# Side-chain replacements in a nanobody against a putative pre-16S rRNA nuclease

The target is a putative pre-16S rRNA nuclease from Gammaproteobacteria.

Target sequence: MPNTAKPRLIMAFDFGSKRHGAALGNELTRTVNPLTEIPAKDGIPAWEILDKLIKEWQPDAFVVGLPLDEDLAETPLSLRARKFARRLFGRYGKACYGMNERGSTRVAKEIVKRQGGHKGNFSQDPVDRLAAAVILDEWLQLNPKGDSVYLKQIAGPNFIKN

Starting nanobody, numbered sequentially along the chain: QVQLVESGGGPVEAGGSLRLSCAASGRTSYILLMAWFRQAPGKEREFLSVLNEIRDSTSIADSVKGRFTMSRDPAKITVYLQMNGLKPEDTAVYYCAASTKLTQRRVLSPSDFDDWGQGTQVTVSS

Computed backbone of the complex, before any changes:
Amino acid sequence: MPNTAKPRLIMAFDFGSKRHGAALGNELTRTVNPLTEIPAKDGIPAWEILDKLIKEWQPDAFVVGLPLDEDLAETPLSLRARKFARRLFGRYGKACYGMNERGSTRVAKEIVKRQGGHKGNFSQDPVDRLAAAVILDEWLQLNPKGDSVYLKQIAGPNFIKN
Amino acid sequence: QVQLVESGGGPVEAGGSLRLSCAASGRTSYILLMAWFRQAPGKEREFLSVLNEIRDSTSIADSVKGRFTMSRDPAKITVYLQMNGLKPEDTAVYYCAASTKLTQRRVLSPSDFDDWGQGTQVTVSS
């Protein structure tokens, strides 16, 4: 068990085959900032764009939304999200946590629907980054002390493969 | 980016009510928090209430709990502050604020907000 870690900067992703939404959170101030969307091809992110984001923000760890089904079982998309988490660990060397992504996209769409009428056609642009923010907000709620003792890594130095 | 316009202020007698409105325009789909603050003469801006878009919830400062209520129009980017039982000490400029960041704190400070309206004067006479 590591000594009490200092509060971390966490980057969360809403995984998608065409785009990933990204959000940033601070375990100390408990703030969540939707960041951007990262283009992807068949779930593989544009690494040059992601590299710049990681260099800019220097997150200490990642959270990846897992689109599990109603019984908390894996889906084809959740398995791909887990593979994305392994790619993040392989490239950046930071722990990756999973978060059940129940309803994050629906919540993001509701926010955009309530607020997007001013611009009409532009309302769908922030959905992925807002979904990432929903995922991260919920993850922070489940980790109120800033230690992730109850949330296991899905990739990273302490990941235990079954 | 986001423009906020308050309305509904003005003079009111003690014990009376006012409903303030704040209309948002611009890049409103990025707003995650909308809040009301007030600033009485010679004092700092005081947090009154916040609406959290992700949780679809509001919180209100203890100092005005039971008298002030925050709400929103479900069809428009507009939030309201219903003020009842007004007292002379409620006299202030009332500000609407918005943030593209989220926080789990229920009481916030002005530094948590990036966009501000021009304010609307509320004056409560005895």

All structures and binding effects here are computed predictions, and none has been measured.

## 1. R55P

When R55P is modeled in the starting design, the complex is destabilized. In the binder's CDR2, R55 forms a salt bridge with target D137 and lies against target Q141. Proline keeps no lasting contact, and binder I54 and Q104 also lose some packing. The missing charge, the stiffer backbone or both may be responsible.

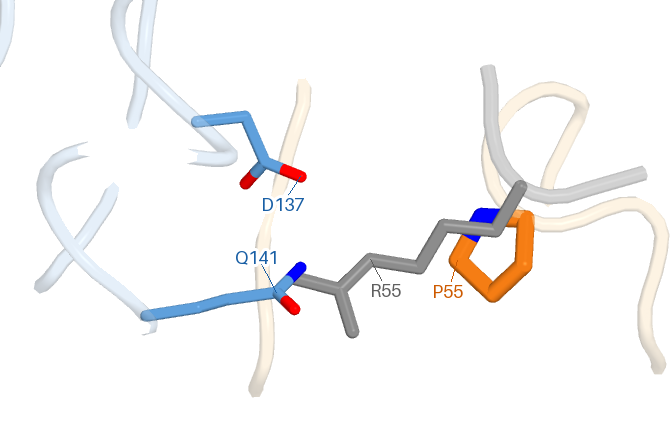
R55P beside target D137 and Q141, with the old side chain in gray, the new one in orange and target residues in blue. Each close-up shows one of several predicted models, with close polar atoms joined by dashes; the description keeps to bonds found in a majority of the models.

## 2. K101R

Introduced into the starting design, K101R produces no net change in predicted binding. Both long, positive side chains reach from CDR3 to rest on target N33, which probably makes them interchangeable. The binder keeps its lysine.

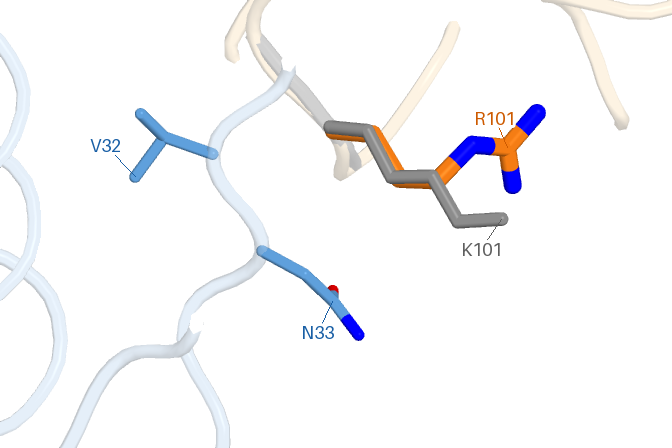
K101R with target V32 and N33.

## 3. I54T

If I54T were made, binding would probably stay about the same. This CDR2 isoleucine sits on a nonpolar helical patch formed by target I111, A133 and V134. Threonine, smaller but also β-branched, still reaches I111 and V134, which seems to be enough. The replacement is not carried forward.

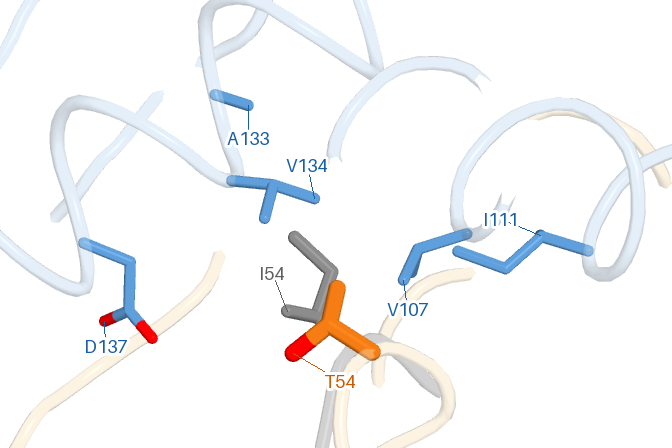
I54T with target V107, I111, A133, V134 and D137.

## 4. L32V

When you put L32V into the binder, predicted affinity falls sharply. In CDR1, L32 nestles against target P34 and L130. Valine is a carbon shorter and may not reach them, but this design cannot be placed reliably on the target, so there are no new contacts to confirm that. Leucine stays.

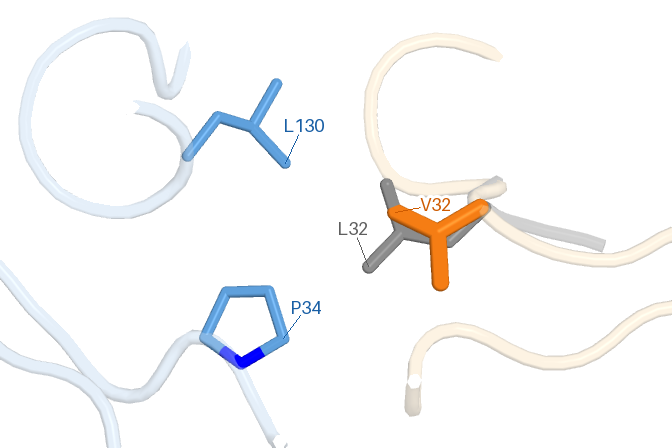
L32V with target P34 and L130.

## 5. I54P

I54P leaves the binder's modeled hold on the target much as it was. Like threonine, proline keeps contact with target I111 and V134 and gives up A133, while binder R55 gains a hydrogen bond to target Q141. A compact side chain appears sufficient here. The starting design remains the best design so far.

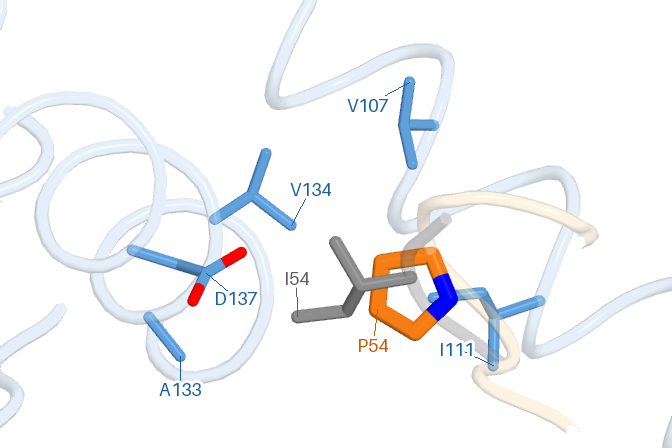
I54P with target V107, I111, A133, V134 and D137.

## 6. R105M

The replacement is R105M, and predicted affinity improves. In CDR3, arginine only grazes target T29 and T31, whereas methionine settles against T29. An uncharged, flexible chain may suit that threonine's methyl group better.

Contacts also shift farther away. Binder Y30 gains packing with target V112, Q115 and L130, while binder T28 and E53 lose hydrogen bonds and binder I54 leaves target I111. The benefit may therefore be partly indirect. R105M is carried forward.

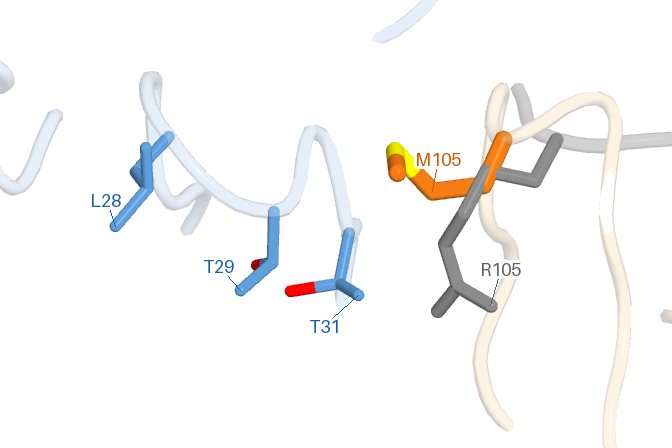
R105M with target L28, T29 and T31.

## 7. S29G

When S29G is modeled in the R105M design, the complex is essentially unaffected. This CDR1 serine has no persistent partner on the target, and glycine merely brushes target F122, so the side chain seems to contribute little. Serine is retained.

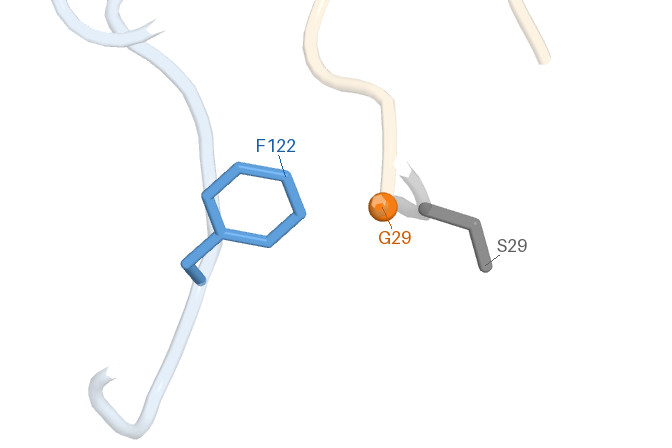
S29G with target F122.

## 8. T100K

Introduced into the best design so far, T100K produces no appreciable change in computed binding. Threonine and lysine alike only skim target N33 and P34 from CDR3, and the added charge apparently finds no partner. The replacement is set aside.

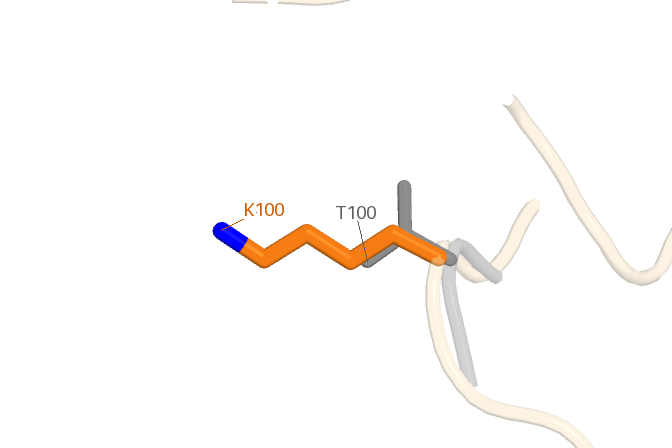
T100K, with no target residue close enough to be drawn.

## 9. Y30N

If Y30N were made, binding would probably be severely compromised. The CDR1 tyrosine spreads across target V112, Q115, P126 and L130 and hydrogen-bonds to target D125. Asparagine offers only a backbone hydrogen bond to Q115. A small polar group evidently cannot replace the ring on this largely nonpolar surface, and tyrosine stays.

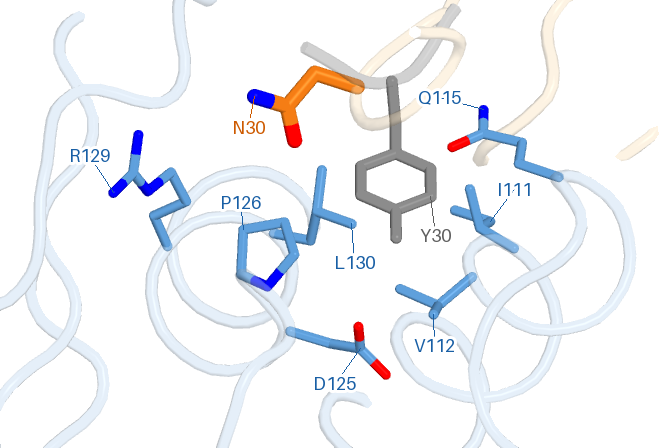
Y30N with target V112, Q115, D125, P126, L130 and their neighbors.

## 10. I54L

When you put I54L into the binder, predicted affinity drops steeply. In the best design so far, isoleucine touches target A133 and V134. Leucine instead meets target I111, V134 and D137.

Losing A133 is an unlikely explanation by itself, since threonine and proline lose it harmlessly in the starting design. Leucine branches farther from the backbone and may crowd D137, the salt-bridge partner of binder R55. Isoleucine is kept.

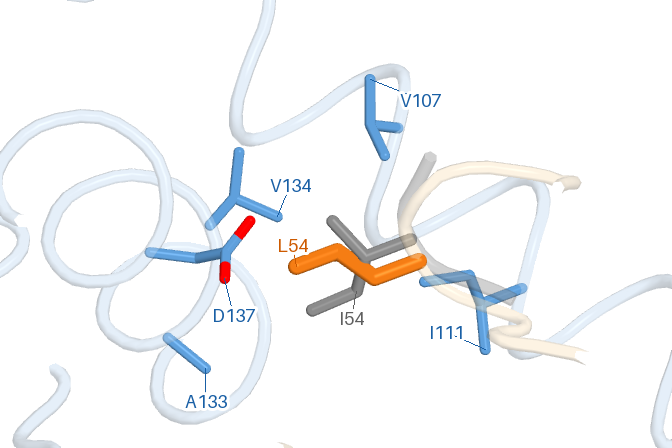
I54L with target V107, I111, A133, V134 and D137.

## 11. R55L

R55L leaves the predicted hold far looser than in the best design so far. There, arginine pairs with target D137 and hydrogen-bonds to target Q141. A leucine side chain can do neither, and the model finds no trustworthy bound arrangement. Taken with R55P, this suggests that arginine's polar interactions matter beyond any backbone effect of proline. Arginine remains.

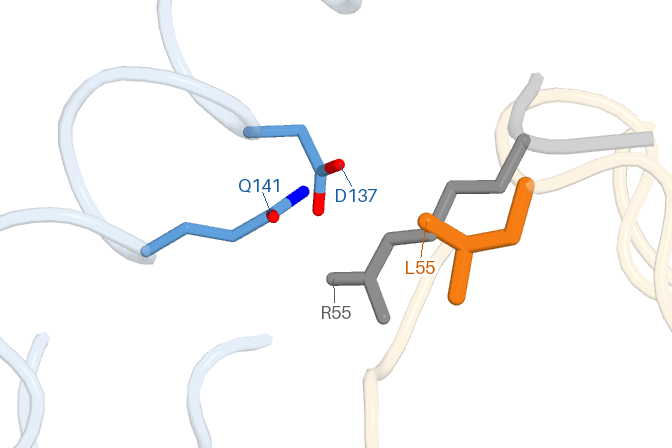
R55L with target D137 and Q141.

## 12. Y30W

When Y30W is modeled, the complex is destabilized. Tryptophan lies against target V112, D125 and P126, but lacks tyrosine's packing with target Q115 and L130 and its hydrogen bond to D125. The penalty is milder than with asparagine, suggesting that a differently shaped ring does part of the job. Tyrosine is again retained.

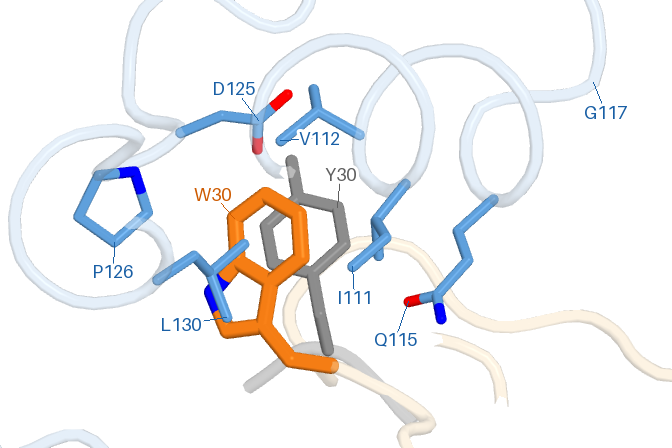
Y30W with target V112, Q115, D125, P126, L130 and their neighbors.

## 13. E53N

Introduced into the best design so far, E53N produces a loss in predicted binding. The CDR2 glutamate forms a salt bridge with target R114. Neutral asparagine trades this for a backbone hydrogen bond to R114 and a hydrogen bond to target Q115, while binder Y30 slips off target V112 and Q115. The new bonds apparently do not repay these losses, even with added contacts from binder T28 and L32. Glutamate stays.

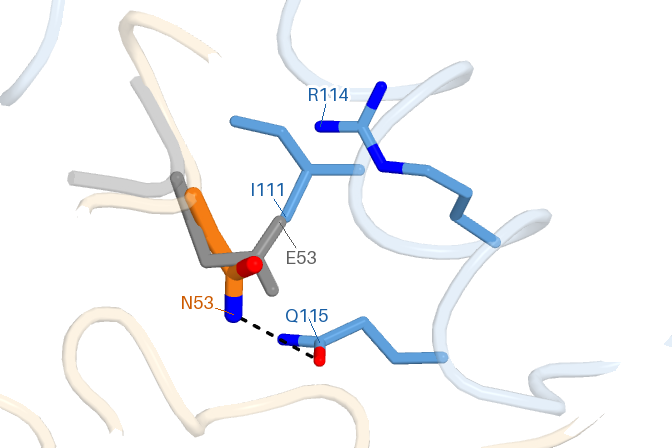
E53N with target I111, R114 and Q115.

## 14. L32Y

If L32Y were made, binding would probably be much weaker. Leucine now rests on target P34, and tyrosine touches both P34 and L130, so the local contacts do not explain the loss. The bulky ring may displace other parts of the binder, since I54 loses target A133 and K101 loses target N33. The replacement is dropped.

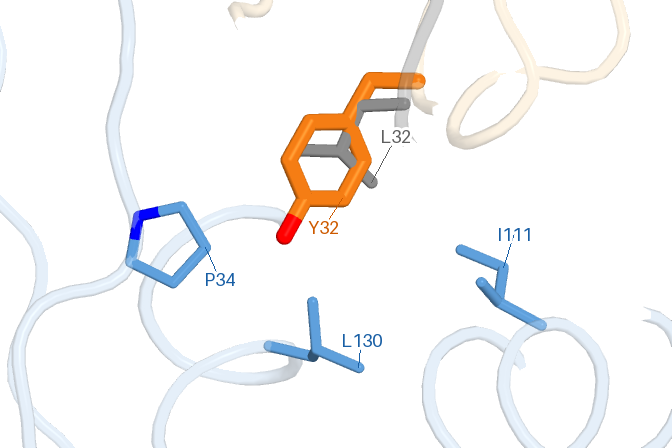
L32Y with target P34, I111 and L130.

## 15. T100N

When you put T100N into the binder, predicted affinity rises. Threonine only skims target N33 and P34, and asparagine only skims P34, so direct contact hardly accounts for the gain.

The larger changes are in CDR1. Binder Y30 moves from target V112 and Q115 to target P34 and F122, and binder L32 regains target L130. Asparagine may help seat that loop in a way that lysine does not. T100N is carried forward.

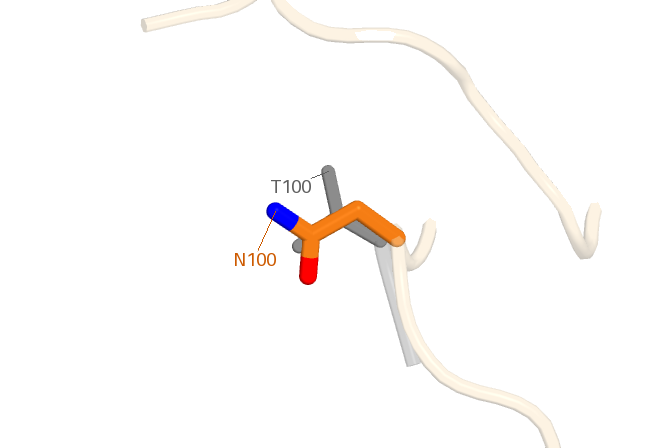
T100N, with no target residue near enough to be shown.

## What this target wants from a binder

The best design overall combines R105M and T100N. It is predicted to bind far better than the starting nanobody, and its interface is modeled with confidence.

Final sequence: QVQLVESGGGPVEAGGSLRLSCAASGRTSYILLMAWFRQAPGKEREFLSVLNEIRDSTSIADSVKGRFTMSRDPAKITVYLQMNGLKPEDTAVYYCAASNKLTQMRVLSPSDFDDWGQGTQVTVSS

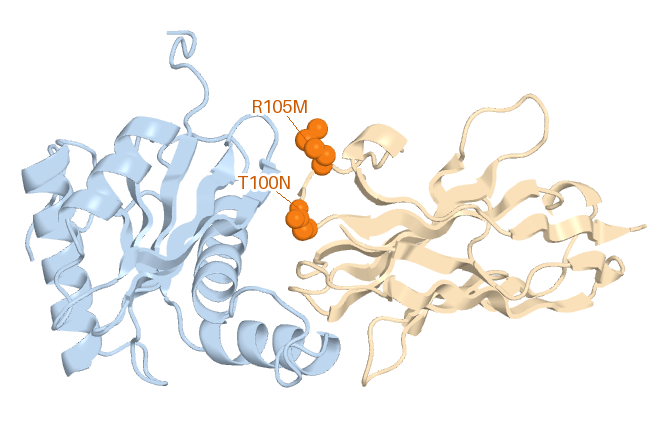
The whole final complex, with the target in pale blue, the binder in pale orange and the side chains from T100N and R105M as orange spheres.

In CDR1, the predictions favor closely fitted nonpolar packing. Binder Y30 covers target P34, F122, P126, R129 and L130, and binder L32 joins it on P34 and L130. Both the smaller and the larger side chains tried at these positions fare worse.

In CDR2, they favor complementary charges, with binder E53 facing target R114 and binder R55 facing target D137. Between them, position 54 suits a compact side chain against target V134: isoleucine, or threonine or proline as modeled in the starting design.

In CDR3, binder L102 and Q104 form backbone hydrogen bonds with the target strand at V32 and R30, although no replacement tests their importance. Nearby, the predictions favor methionine at binder position 105 and asparagine at 100, and accept lysine or arginine at 101. Both gains arise where the original residue has only marginal contact.

The predictions thus favor refining the edge of this interface while preserving its core. They argue against removing the binder's charges at 53 and 55, resizing its side chains at 30 and 32, or placing leucine at 54.